Interviewer: What surface does this nanobody cover on the bacterial flagellar protein FliS?

The target sequence is: MSINSMGYEAYRKTQIQTADQGSLILMCYDGAINSLKKAREAQQEHDYQTRAHALGKAQNILWELTNSLNHSAGEIADNLESLYNYMIRRIVDAGYHNSIEPIDEVISYLQELKGSWEQIIKKSS

The starting nanobody is: QVQLQESGGGLVQAGGSLRLSCAASGYTSSIIKMGWYRQAPGKEREFVAAILRYGNTIYADSVKGRFTISRDNAKNTVYLQMNSLKPEDTAVYYCAALSVSRGGAYDYWGQGTQVTVSS

Predicted structure:
């Protein structure tokens, strides 16, 4: 599976037209990454209310990315859906077990996908 | 279908080292994470270390600085170098792989290899 090669195609059809489609996708990834980093810090500080809110925000962003997928793009959109659903499952697991490892794993996937989007957007401009 | 084969377990004295190997075969192109879990008798299986597709690594706090995970892409093999071993590291170590494709995300597990650290 090539997570990187079809991410842009899967999101080309966005409902928001006030900003560049690529910029909107990158803002979602940054939002999810930042929320997960906040959850990580909150856990280390034993601030479980902030942690729960930050995990929830990351989940909501991933749900929005999932629901925005263009499944007419074929197998790549299906593969991204599978990955996003897995990430949501890992975030839930982090909340249930008070564990940091799933948070770091999801951040790593989001950073990889963000890099792929940046390359695609740069070539398209 | 992914098949995982562990090797390298055994008996070692405290302070010693072991290197575990996990060879993946079958449909390996959809694997995005490989790693190690361990289970001591009477305890739940716990995360040890993972290596992600682009080389990022994640470690449990209890093994940071002592264990190193690495990957040989040409051999589809992941290694766990375990240094400064302690009796509490005694467990069955399982290799695991996460595969992601259009049908979903699936975990595959090896059979496990025993690591015993004696004082």
């Amino acid at each position: 599976m090539s997570i990187n090669s079809m991410g842009y195609e899967a999101y080309r059809k966005t409902q928001i037209q006030t900003a560049d489609q690529g910029s909107l996708i990158l803002m979602c990834y940054d939002g999810a990454i930042n929320s997960l980093k906040k959850a990580r810090e909150a856990q280390q500080e034993h601030d479980y209310q902030t942690r729960a809110h930050a995990l929830g925000k990351a989940q909501n962003i991933l749900w929005e990315l999932t629901n925005s997928l263009n499944h007419s793009a074929g197998e790549i959109a299906d593969n991204l859906e599978s990955l996003y659903n897995y990430m949501i499952r890992r975030i839930v697991d982090a909340g249930y077990h008070n564990s940091i490892e799933p948070i770091d794993e999801v951040i790593s996937y989001l950073q990889e996908l963000k890099g792929s989007w940046e390359q695609i957007i740069k070539k398209s401009s | 279908q992914v098949q995982l084969q562990e090797s390298g377990g055994g008996l070692v004295q405290a302070g010693g080292s072991l290197r575990l190997s996990c060879a993946a075969s079958g449909y390996t192109s959809s694997i995005i994470k490989m790693g190690w879990y361990r289970q001591a008798p009477g305890k739940e299986r716990e995360f040890v270390a993972a290596i992600l597709r682009y080389g990022n690594t994640i470690y449990a706090d209890s093994v940071k600085g002592r264990f190193t995970i690495s990957r040989d892409n040409a051999k589809n093999t992941v290694y766990l170098q375990m240094n400064s071993l302690k009796p509490e590291d005694t467990a069955v170590y399982y290799c695991a792989a996460l595969s992601v494709s259009r049908g979903g995300a699936y975990d595959y597990w090896g059979q496990g290899t025993q690591v015993t650290v004696s004082s």

Designer: A mostly helical patch, rich in acidic side chains, with tyrosines and serines among them. Every structure here is computed, and every verdict on binding is a prediction from a modelled interface, not a measurement. Numbering runs sequentially along each chain, with no antibody scheme.

Interviewer: Each mutant is built on the best design so far, the template. What does R to F at position 53 do?

Designer: The modelled interface deteriorates sharply. This CDR2 arginine has no steady target contact, yet with phenylalanine the nanobody cannot be placed reliably. The contacts don't explain why.

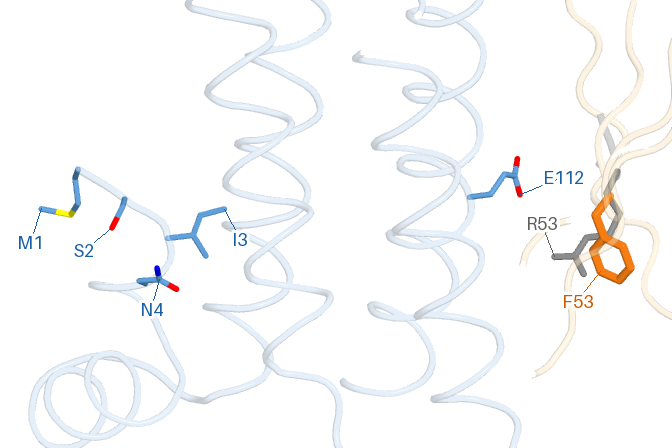
R to F at position 53 near target M1 and E112, with the old side chain gray, the new orange and target residues blue. The close-ups each come from a single predicted structure, whose polar contacts are dashed; some don't hold up in repeat predictions, and the text doesn't count them.

Interviewer: And S to T at position 29, Y to R at 54 and S to G at 101?

Designer: The modelled interface deteriorates, leaving the placement uncertain. In the template, binder Y54 rests against target E112, and binder S101 makes a backbone hydrogen bond to target S82. No single swap can be blamed.

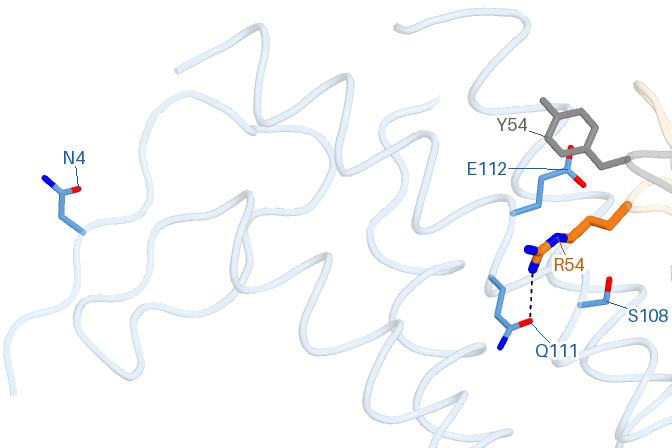
Y to R at position 54, with target S108 and E112.

Interviewer: What about A to R at position 105?

Designer: That swap makes the modelled interface deteriorate. The CDR3 alanine lies against target Y86, while the mutant has no dependable pose. In this template, a long, charged side chain may be harder to accommodate.

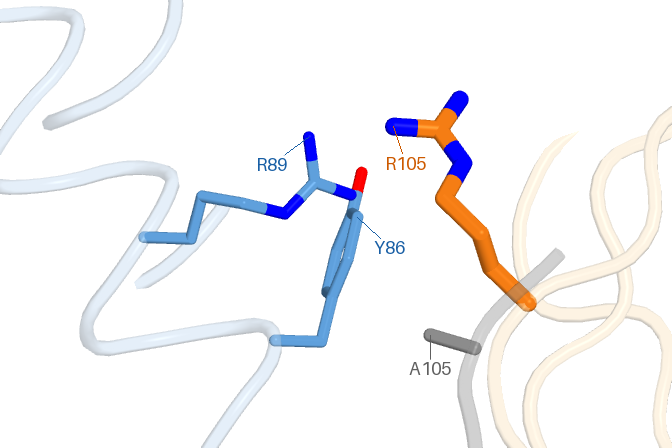
A to R at position 105, with target Y86 and R89.

Interviewer: Take K to R at position 33, Y to L at 54 and R to S at 102.

Designer: The modelled interface deteriorates badly, with no clear docking. Binder K33, in CDR1, ordinarily forms a salt bridge with target E105 and a hydrogen bond with Y86, while binder R102 lies along target E75 and D78. Disturbing either could matter, but the effects are inseparable.

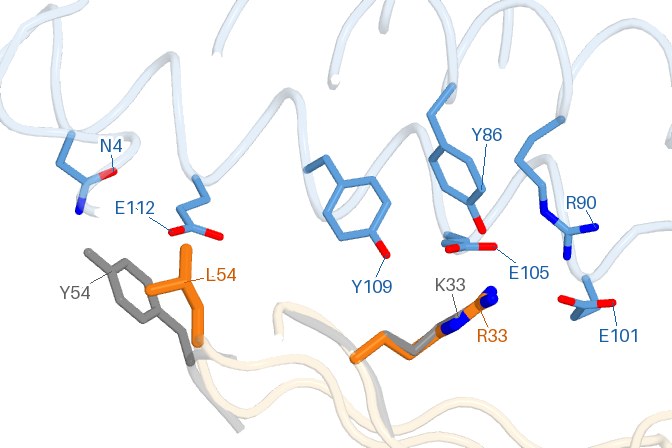
K to R at position 33 and Y to L at 54, overlaid on the template's pose near target Y86, E105 and E112.

Interviewer: How about S to G at position 29, L to V at 52 and R to K at 53?

Designer: There is a large deterioration in the modelled interface, and no trustworthy pose. Binder L52 leans on target Y109. A shorter valine might not reach that ring, though the other swaps could also contribute.

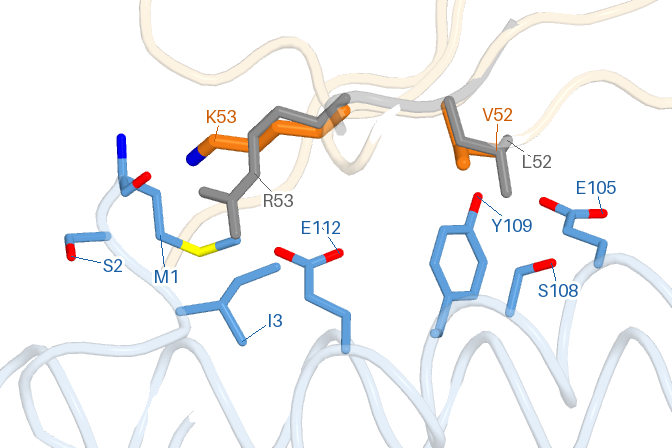
L to V at position 52 and R to K at 53, overlaid on the template's pose near target Y109 and E112.

Interviewer: And S to R at position 29?

Designer: The modelled interface holds about level. The CDR1 serine has no steady partner, and arginine only grazes target M1. Binder Y54 picks up target I3, without evident benefit, so the template stays.

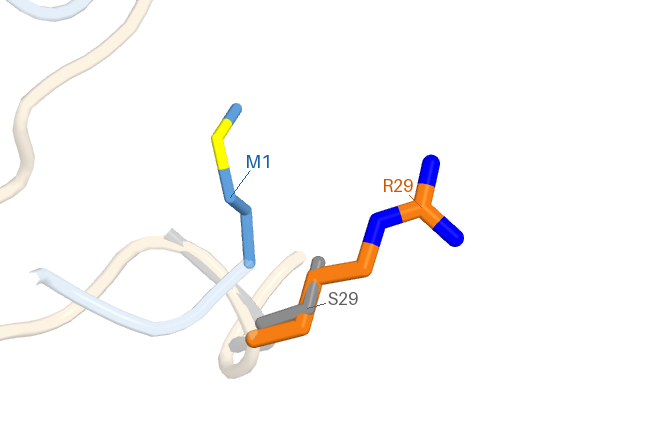
S to R at position 29, with target M1.

Interviewer: What happens with R to G at position 102?

Designer: The modelled interface deteriorates steeply. This CDR3 arginine packs against target E75 and D78, with a backbone hydrogen bond to N79. Glycine removes a positive side chain from an acidic patch and loosens the backbone, either of which may explain why no firm pose emerges.

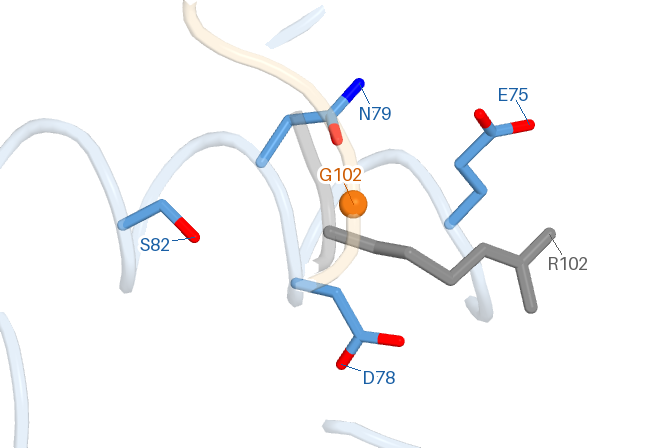
R to G at position 102, with target E75, D78 and N79.

Interviewer: Consider S to F at position 29, Y to F at 54 and S to F at 101.

Designer: Together they make the modelled interface deteriorate greatly. The ring against target E112 loses its hydroxyl, and two small polar residues turn bulky and hydrophobic. With the docking unresolved, the cause stays open.

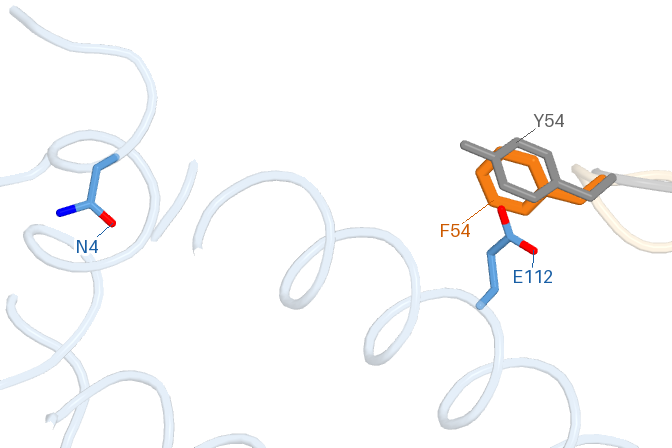
Y to F at position 54, with target N4 and E112.

Interviewer: What does G to Q at position 104 give?

Designer: A severe deterioration of the modelled interface. The glycine makes a backbone hydrogen bond to target S82, and the mutant finds no convincing placement. Perhaps this stretch of CDR3 needs glycine's compactness or unusual backbone angles.

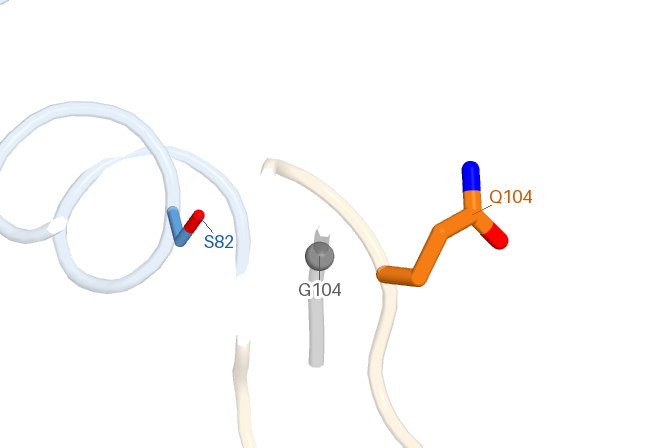
G to Q at position 104, with target S82.

Interviewer: And L to K at position 52?

Designer: The modelled interface deteriorates, and the pose becomes doubtful. Leucine offers target Y109 a hydrophobic surface. Lysine probably suits that spot less well, despite the acidic residues nearby.

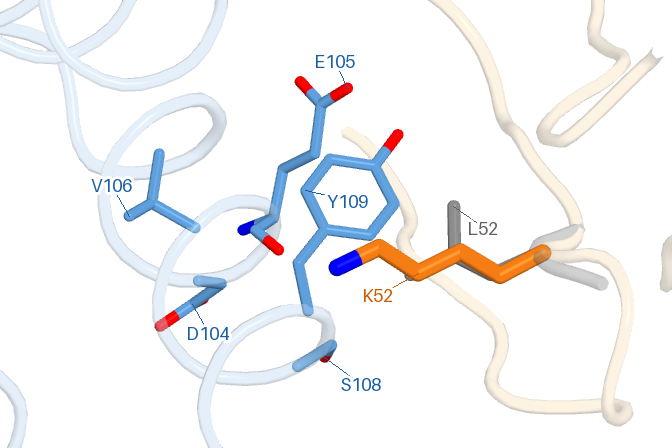
L to K at position 52, overlaid on the template's pose near target E105 and Y109.

Interviewer: What about I to L at position 58, S to R at 101 and A to R at 105?

Designer: The modelled interface improves, and this mutant becomes the template. In CDR2, L58 keeps isoleucine's contacts with target D104 and E105 and also reaches E101. Binder R101 retains the backbone bond to target S82, and binder R105 still meets target Y86. Elsewhere, binder L52 adds target E105, and binder N56 gains packing and a hydrogen bond with target S108. A closer CDR2 fit or extra positive charge may help, but no swap earns the credit alone.

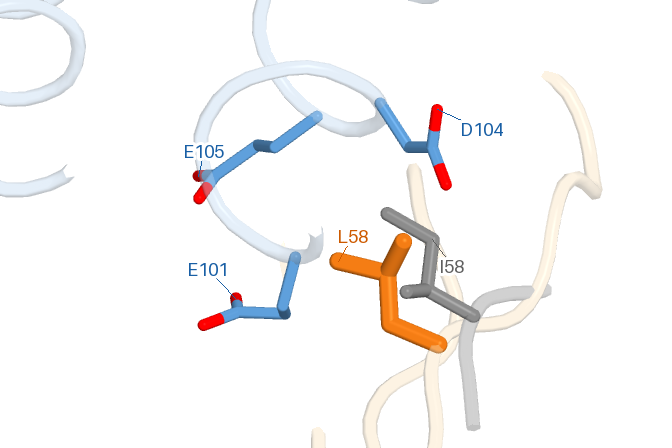
I to L at position 58, with target E101, D104 and E105.

Interviewer: And Y to D at position 54?

Designer: Again the modelled interface improves, so the swap joins the template. Tyrosine's packing against target E112 gives way to a hydrogen bond from aspartate to target S108. That bond seems to outweigh both the like charge of E112 nearby and the loss of binder N56's packing against the same serine.

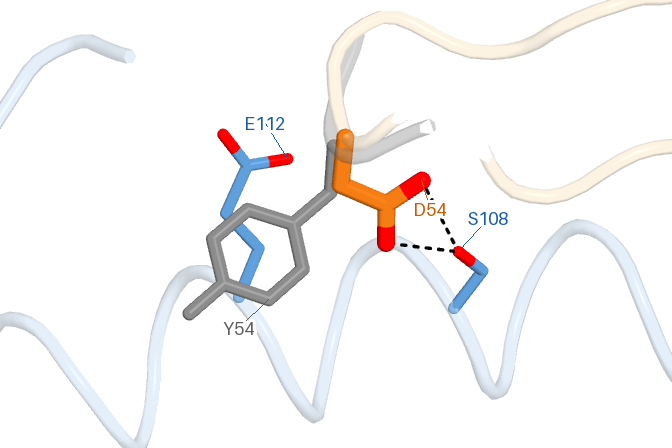
Y to D at position 54, with target S108 and E112.

Interviewer: Take D to L at position 54, R to G at 102 and R to A at 105.

Designer: The modelled interface deteriorates heavily, with no settled pose. Leucine cannot make aspartate's bond to target S108, and glycine forfeits the salt bridge that binder R102 now forms with target D78. That glycine was damaging alone, making it a plausible contributor.

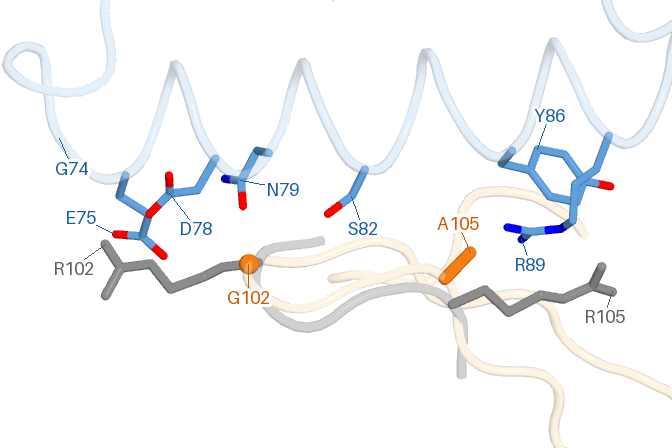
R to G at position 102 and R to A at 105, with target E75, D78 and Y86.

Interviewer: How about D to G at position 54, G to P at 103 and G to Y at 104?

Designer: The modelled interface deteriorates markedly, and the nanobody shifts. Its G54 makes a backbone hydrogen bond to target R89. Where the CDR3 glycines only brushed target S82, proline meets target I76 and L80, with a backbone bond to N79, and tyrosine also meets I76. These apparently fail to compensate as binder R101 loses its bond to target S82 and binder R102 leaves target E75.

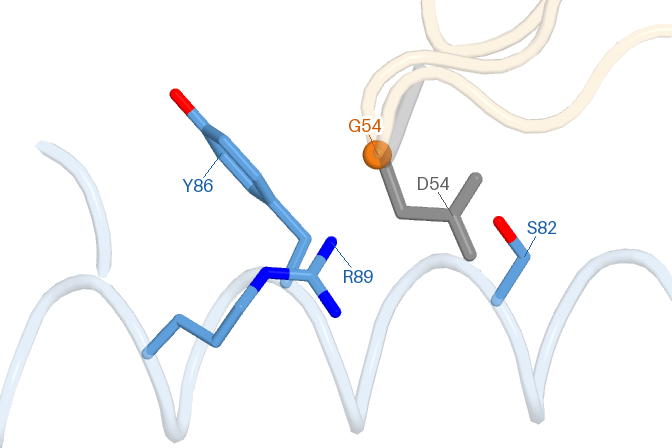
D to G at position 54 near target S82, Y86 and R89, with the template overlaid on the mutant's pose.

Interviewer: And I to L at position 32, K to F at 33 and R to N at 102?

Designer: A major deterioration of the modelled interface follows, and the placement is unreliable. Binder I32 normally sits against target Y109, and the other swaps remove salt bridges to target E105 and D78. Losing those charges is a likely cause, though not an isolated one.

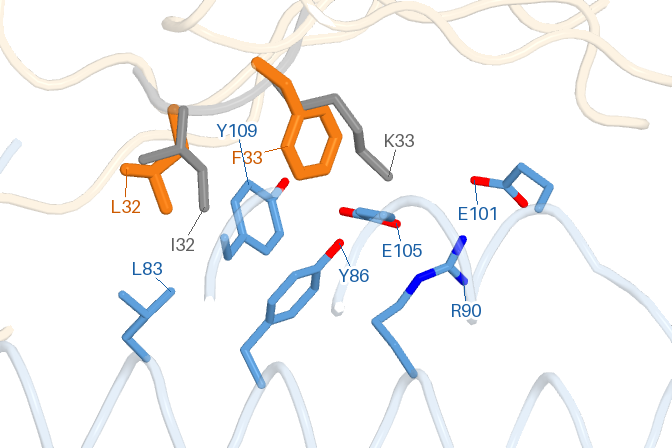
I to L at position 32 and K to F at 33, overlaid on the template's pose near target Y86, E105 and Y109.

Interviewer: What does R to A at position 105 do alone?

Designer: The modelled interface is essentially unchanged, and the template keeps arginine. Either residue packs against target Y86. Binder G104 regains its backbone bond to target S82, while binder V100 loses contact with target Y86. So arginine, unfavorable in the starting design, appears dispensable here.

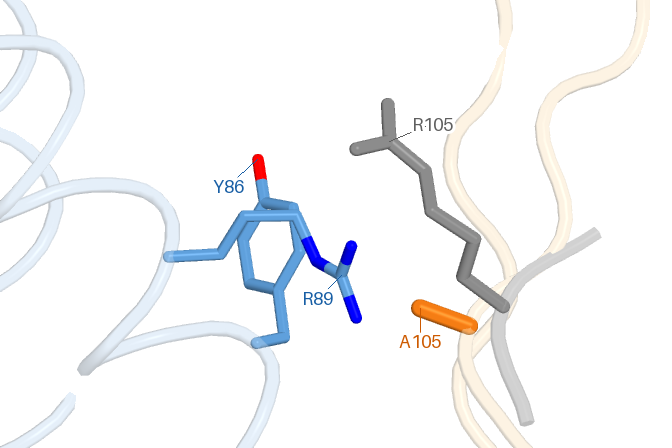
R to A at position 105, with target Y86 and R89.

Interviewer: Which design comes out best overall?

Designer: The one with Y to D at position 54, I to L at 58, S to R at 101 and A to R at 105. Its modelled interface improves greatly on the start, though confidence in that interface is moderate.

Its sequence is: QVQLQESGGGLVQAGGSLRLSCAASGYTSSIIKMGWYRQAPGKEREFVAAILRDGNTLYADSVKGRFTISRDNAKNTVYLQMNSLKPEDTAVYYCAALSVRRGGRYDYWGQGTQVTVSS

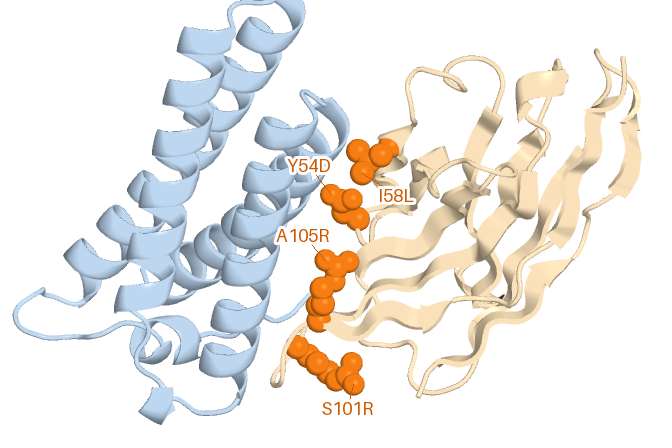
The whole final complex, with the target pale blue, the binder pale orange and side chains that differ from the start as orange spheres.

Interviewer: So what does this target want from a binder?

Designer: The predictions favor positive side chains at binder positions 33 and 102, facing target E105 and D78, with the clearest evidence at 102. They favor hydrophobic cover for the tyrosines: binder I32 and L52 on target Y109, and binder L98 and V100, both untested, on target Y86. In CDR2, they prefer aspartate at 54, bonding to target S108, while leucine at 58 is supported only in combination, as is arginine at CDR3 position 101. They argue against glycine at binder position 102, lysine at 52, phenylalanine at 53 and a large side chain at 104.